User: Which surface of the target does this minibinder cover? The target is bacterial ADP-ribosylation/crystallin J1.

Target sequence: METITCYRPTGQKELDLVEASGFKKWPPRLPEQPIFYPVTNEQYAFELTQWNVTDFGKGYVTRFEVNKAFMARYPLKTVGAKGHTEWWIPAEDLDELNENIVGKIEVIGYVE

Starting binder: QSEEELKELERAAEERAEDLLEIMKKKGVSKKYVRKFKRLIKKALKSKDKVKALQRVIFLGFDGYLLDQ

In silico complex, binder last:
Amino acid sequence: METITCYRPTGQKELDLVEASGFKKWPPRLPEQPIFYPVTNEQYAFELTQWNVTDFGKGYVTRFEVNKAFMARYPLKTVGAKGHTEWWIPAEDLDELNENIVGKIEVIGYVE
Amino acid sequence: QSEEELKELERAAEERAEDLLEIMKKKGVSKKYVRKFKRLIKKALKSKDKVKALQRVIFLGFDGYLLDQ
Repeated sequence: METITCYRPTGQKELDLVEASGFKKWPPRLPEQPIFYPVTNEQYAFELTQWNVTDFGKGYVTRFEVNKAFMARYPLKTVGAKGHTEWWIPAEDLDELNENIVGKIEVIGYVE
Repeated sequence: QSEEELKELERAAEERAEDLLEIMKKKGVSKKYVRKFKRLIKKALKSKDKVKALQRVIFLGFDGYLLDQ
């Protein structure tokens, strides 16, 4: 089985829910959040988590592997800069994305 | 970074914001929130650093904390 490496900047509230799942699942989106968007590289994730530092005093970067066939359903988007590439996963597909995570969601960075 | 590269980055960031706004409308996000997001985008477009300002608006609008604050 081939996987694609995904990264996600996150704050403490979301990470607490991830931990409660045994580091297996991202929590559901709020009704106003139609998109879940992991990013393709850790540099972009570290840049984005600075907003968590700004808003909440600390931020995290996570890494997780997703089944390649599942991720192939979603095109990559380049947004704003060369290294700023991400997937746009509809919120209604997030449960299925969680079922396609291989292994655990790993915390790879912390900033304050 | 050349002036042309900066203009391309600004156009891409602007397009991203517009695309996300359209997704919100199609998915039935409340009109109150759609109007708020649209206003934040317009404000960001007047910023000296449009790319960073748009990134800020989208991060807040799509990752949930603005909705709770």

Model: Mainly through its first and third helices, it covers the target's loops around Pro34 and Val79, nearby Trp88, and a helical face bearing Trp51 and Asp55. All structures and binding outcomes here are computed, not measured.

User: Each round builds on the best design so far, the baseline. Does R56Y make the binder stick better?

Model: No, predicted binding is worse. Binder Arg56, in helix 3, lies against target Trp51 and forms a salt bridge with Asp55. Tyrosine lacks the charge for that bridge, a plausible cause, though the variant cannot be placed reliably.

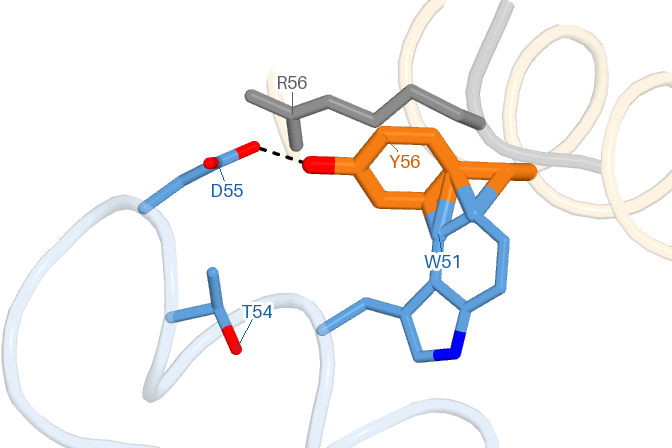
R56Y beside target Trp51 and Asp55, with the old side chain gray, the new one orange and target residues blue. Here and below, any dashes link polar atoms that lie close in one sampled model; the discussion ignores those that don't recur across predictions.

User: Tell me what K52L+F59Q does to affinity.

Model: It lowers predicted affinity sharply. In helix 3, binder Lys52 and Phe59 both touch target Trp51, and Phe59 also meets target Asn52. Losing cover over the tryptophan may hurt, but the modelled arrangement is uncertain and neither swap is tested alone.

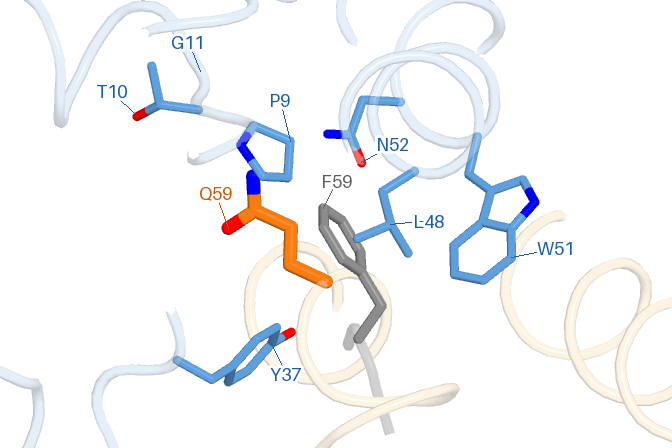
F59Q near target Leu48, Trp51 and Asn52.

User: If Y65F were built, would it beat the baseline?

Model: Probably not; they are predicted to be even. The binder's loop residue Tyr65 rests on target Phe56, while phenylalanine only grazes target Leu30, Gln33 and Phe56. The hydroxyl seems to add little.

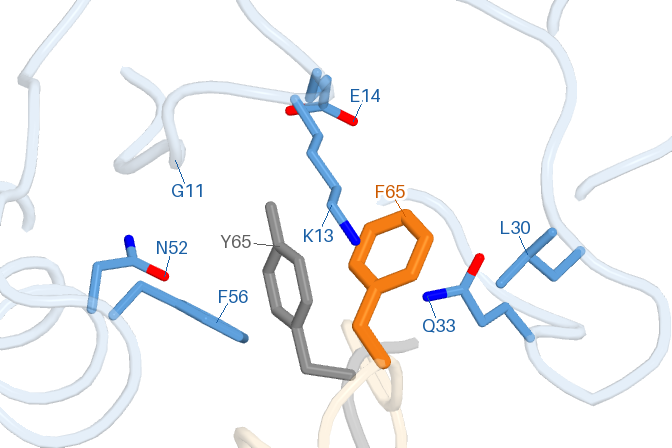
Y65F near target Leu30, Gln33 and Phe56.

User: Does L9A improve binding?

Model: Yes, predicted binding improves greatly, making this the baseline. Both side chains, in helix 1, contact target Gly80 and Ala81. Alanine may let the helix settle closer to that loop, since binder Ala12 now reaches target Val79. A few contacts elsewhere disappear, including binder Lys27 against target Pro34.

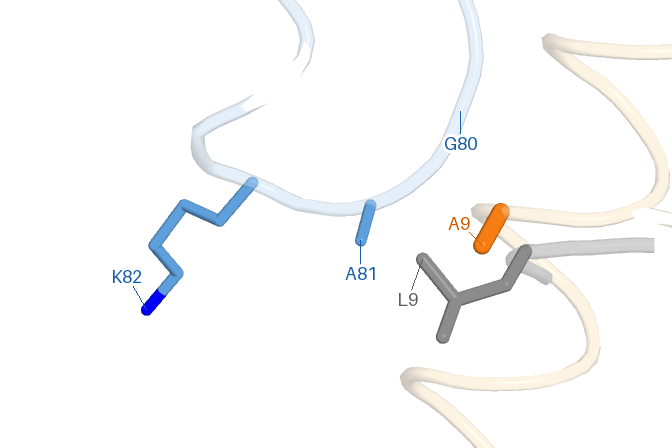
L9A beside target Gly80 and Ala81.

User: What does D19E+F62H do to affinity?

Model: It leaves computed affinity about unchanged, so neither swap stays. Binder Glu19 keeps aspartate's salt bridge to target Lys77. At binder position 62, histidine moves a backbone hydrogen bond from target Gln33 to Arg29, meets Ile35, Tyr37 and Trp88, and hydrogen-bonds to Glu86. The binder shifts and its Arg16 loses a bridge to target Glu86, perhaps offsetting those gains.

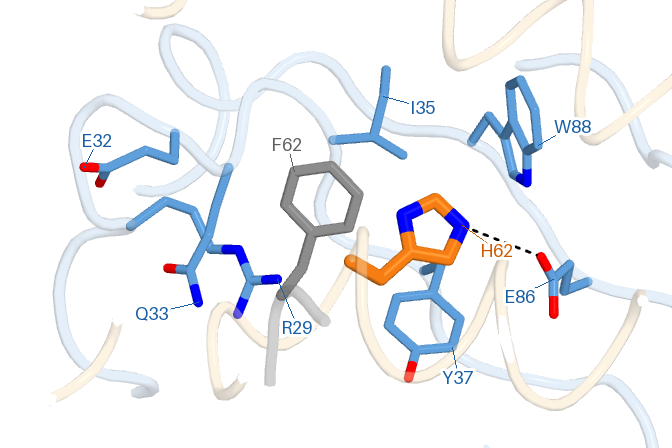
F62H among target Arg29, Ile35, Tyr37, Glu86 and Trp88.

User: Would I23F+F59M outdo the baseline?

Model: Probably not; it is predicted to fall far short. Binder Ile23, in helix 1, touches target Pro34, Ile35 and Trp88, and phenylalanine loses the last. Binder Met59 keeps target Leu48 and Trp51 but gives up Pro9 and Asn52. Both swaps remain hydrophobic, so shape may be the problem at either site.

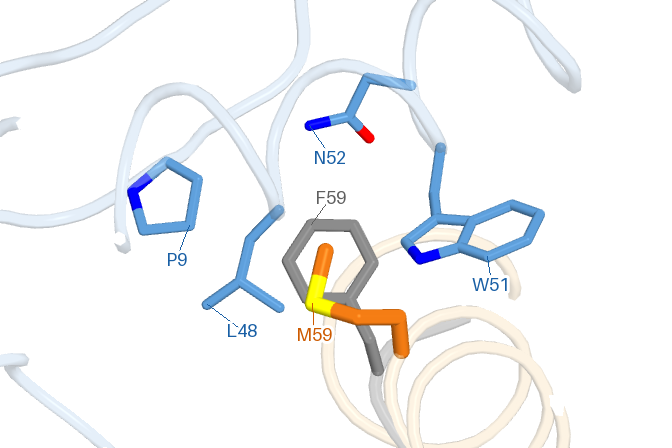
F59M near target Pro9, Leu48, Trp51 and Asn52.

User: Does R56M+F59S tighten binding?

Model: No, modelled binding weakens. Binder Met56 still touches target Trp51 but cannot bridge to Asp55. Binder Ser59 merely brushes target Leu48 and Asn52, losing the ring's contact with Trp51. Either loss could matter.

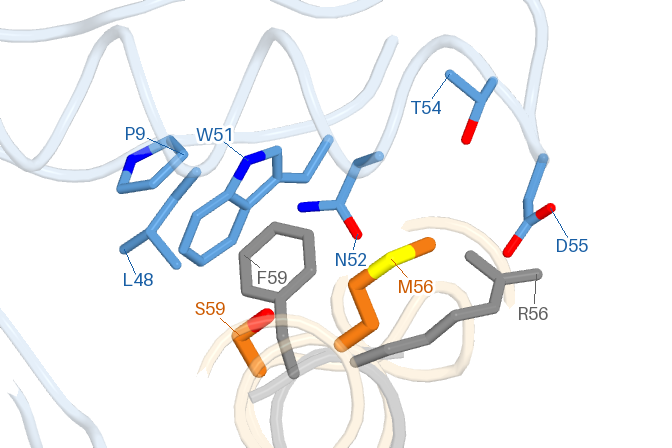
R56M+F59S near target Leu48, Trp51, Asn52 and Asp55.

User: Tell me how F62H+D63N affects affinity.

Model: It raises predicted affinity, and both helix 3 swaps join the baseline. Binder His62 trades a backbone bond to target Gln33 for contacts with Ile35, Tyr37 and Trp88 and a hydrogen bond to Glu86. Binder Asn63 replaces salt bridges to target Arg8 and Arg29 with hydrogen bonds to Gln33 and Tyr37, and the binder shifts. Neutral polar groups may suit this patch. Histidine brought no net gain alongside D19E, so the credit stays with the pair.

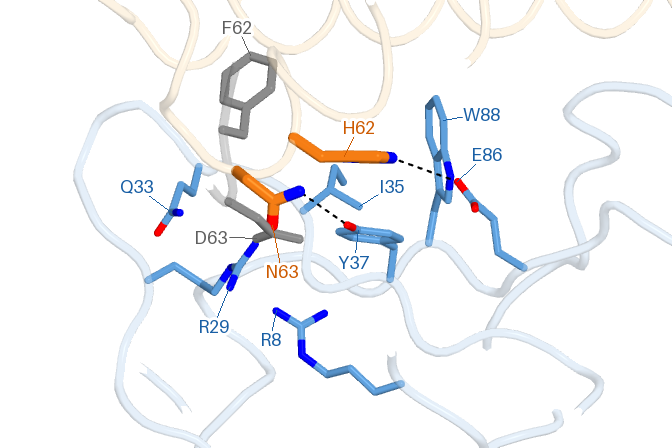
F62H+D63N among target Arg8, Arg29, Gln33, Tyr37 and Glu86.

User: Assuming A13L+R16K were built, would it bind better?

Model: Probably not; it is expected to be much weaker. In helix 1, binder Leu13 presses on target Val79 and Gly80, which alanine only skims. Binder Lys16 gains a bridge to target Glu86 but loses arginine's contacts with Lys77 and Thr78. Binder Ala9 and Ala12 also lose contacts with this stretch, so leucine's bulk may be pushing the helix away.

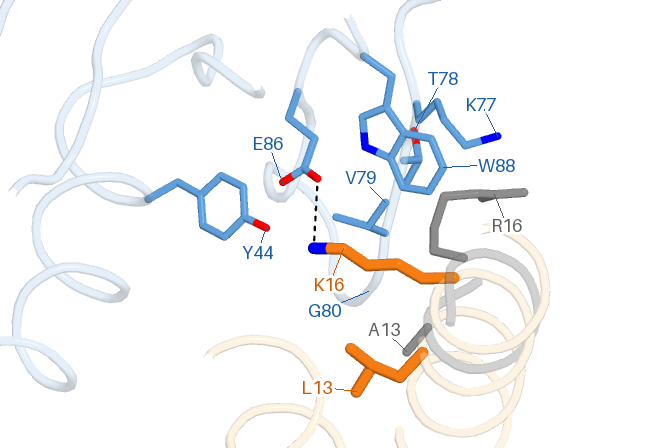
A13L+R16K beside target Lys77, Thr78, Val79, Gly80 and Glu86.

User: Does R16A+Q55R help the binder stick?

Model: Yes, predicted binding improves, and both swaps carry forward. Binder Ala16 keeps target Val79 and Trp88 while releasing Lys77 and Thr78, and binder Asp19 now bridges to that lysine. In helix 3, binder Arg55 exchanges glutamine's hydrogen bonds to target Val79 and His84 for a salt bridge with Glu47. Either new charge pair could contribute.

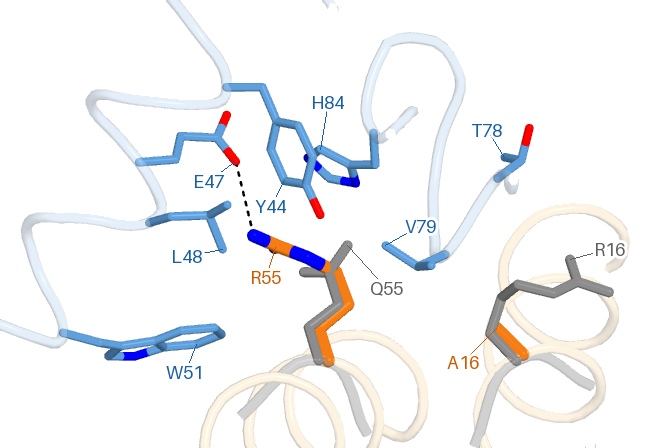
R16A+Q55R near target Glu47, Trp51, Val79 and His84.

User: What happens to affinity with I23Q?

Model: Predicted affinity holds about steady, and the baseline keeps isoleucine. Binder Gln23 retains target Ile35 but loses Pro34 and Trp88. The contacts do not explain why that costs so little.

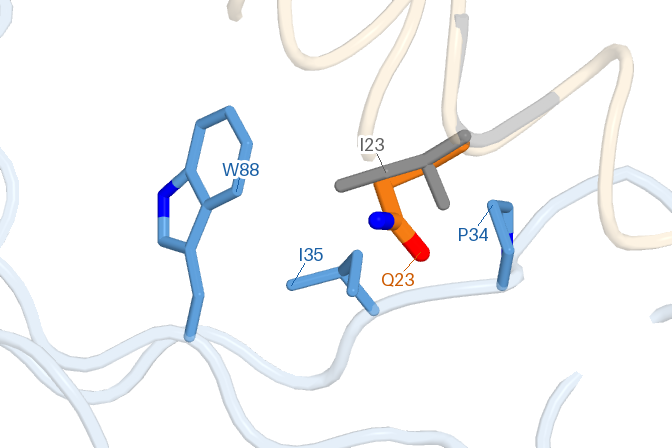
I23Q beside target Pro34, Ile35 and Trp88.

User: Would R56A+Y65M beat the baseline?

Model: Probably not; its computed binding falls short. Binder Ala56 touches target Trp51 without bridging to Asp55, while binder Met65 keeps target Phe56 and adds Asp55. The missing bridge is the likelier cause, as every variant lacking Arg56 fares worse.

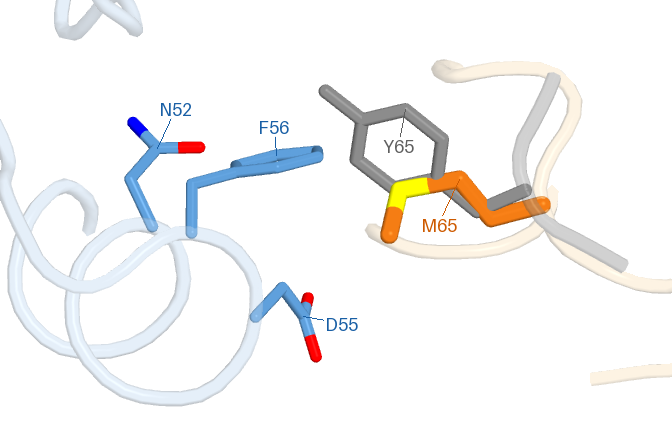
Y65M near target Asp55 and Phe56.

User: Does L20F+V29K strengthen binding?

Model: No, predicted binding worsens. Binder Phe20, in helix 1, adds target Pro34 and Ile35 to leucine's contact with Trp88. In the following binder loop, Lys29 hydrogen-bonds to the backbone of target Pro31 but loses valine's contact with Pro34. Crowding is possible, though the contacts give no clear cause.

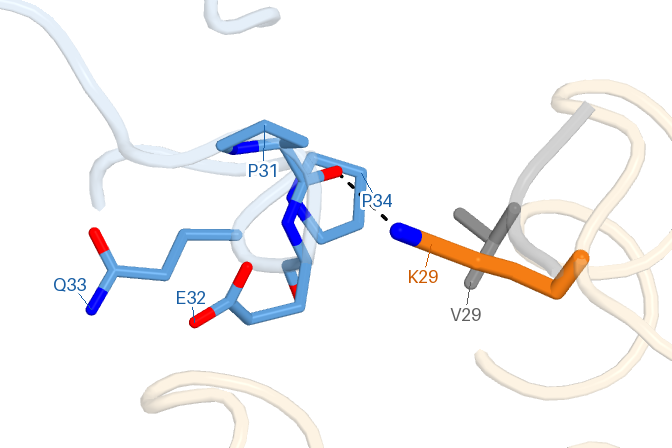
V29K beside target Pro31, Glu32 and Pro34.

User: Tell me what F59W+L60M does to affinity.

Model: It leaves modelled affinity roughly unchanged, so the baseline stands. Binder Trp59 keeps phenylalanine's contact with target Trp51 and adds Asp55. Binder Leu60 hardly reaches the target, and methionine finds no lasting contact. Another aromatic ring appears acceptable at 59.

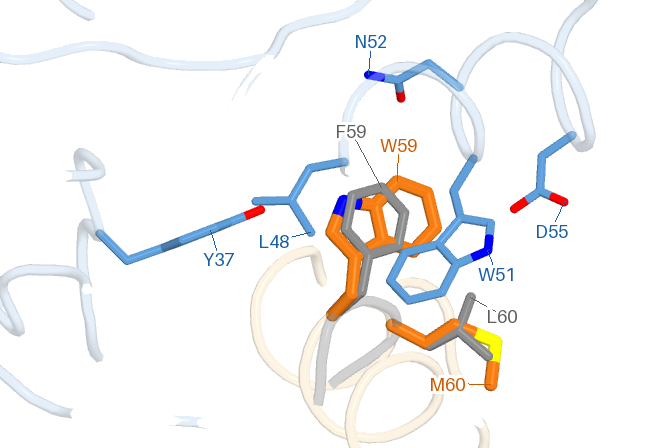
F59W+L60M near target Trp51 and Asp55.

User: If Y65L were made, would it come out ahead?

Model: Probably not; the prediction is about even, so tyrosine stays. Binder Leu65 leans on target Phe56 as tyrosine does, suggesting that this contact needs no ring.

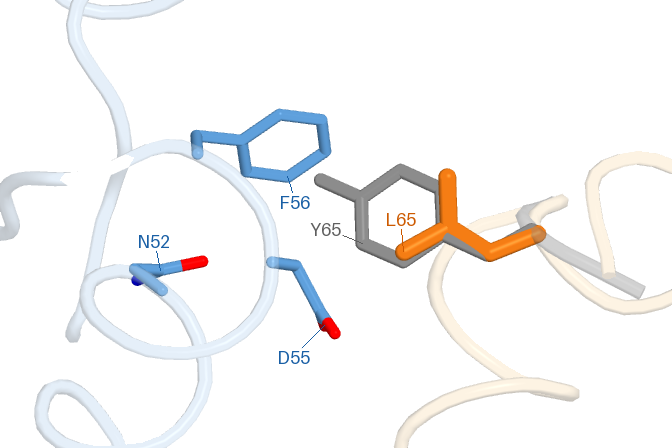
Y65L beside target Phe56.

User: Does R55Q+Y65A make it stick better?

Model: No, predicted binding stays roughly where it is, and neither swap is kept. Binder Gln55 loses the bridge to target Glu47 but hydrogen-bonds to His84 and the Val79 backbone, perhaps compensating. Binder Ala65 lets go of target Phe56. This hints that R16A matters in the earlier gain, without isolating it.

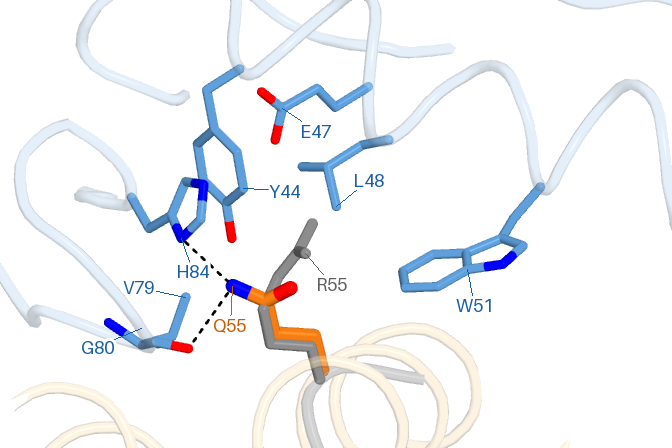
R55Q among target Glu47, Trp51, Val79 and His84.

User: Which design ranks best overall?

Model: The one carrying L9A+R16A+Q55R+F62H+D63N, which is predicted to bind far better than the start and has a confidently modelled interface.

Its sequence: QSEEELKEAERAAEEAAEDLLEIMKKKGVSKKYVRKFKRLIKKALKSKDKVKALRRVIFLGHNGYLLDQ

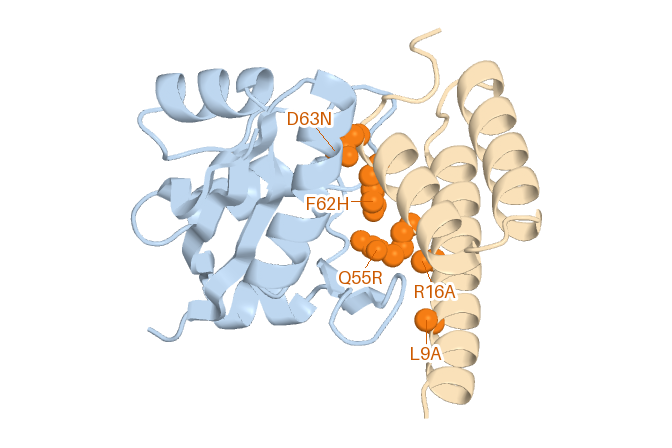
The whole final complex, with the target pale blue, the binder pale orange and side chains that differ from the start as orange spheres.

User: What does this target want from a binder?

Model: The predictions favor small side chains where helix 1 meets the target's Thr78 to Ala81 stretch. Alanine at binder position 9 is the clearest case, while support for alanine at 13 and 16 comes from paired swaps.

On helix 3, they favor binder Arg56 bridging to target Asp55 and an aromatic residue at binder position 59 against target Trp51. Binder His62 and Asn63 together suit the patch around target Tyr37 and Glu86. Binder position 55 seems to accept arginine or glutamine, and an acid at 19 pairs with target Lys77. Binder Leu20 and Ile23 cover target Trp88, although 23 tolerates glutamine, and binder position 65 is permissive.

The predictions argue against removing the binder's Arg56. From paired swaps only, they also discourage nonaromatic residues at 59, added bulk at 13, 20 or 23, and lysine at 16 or 29.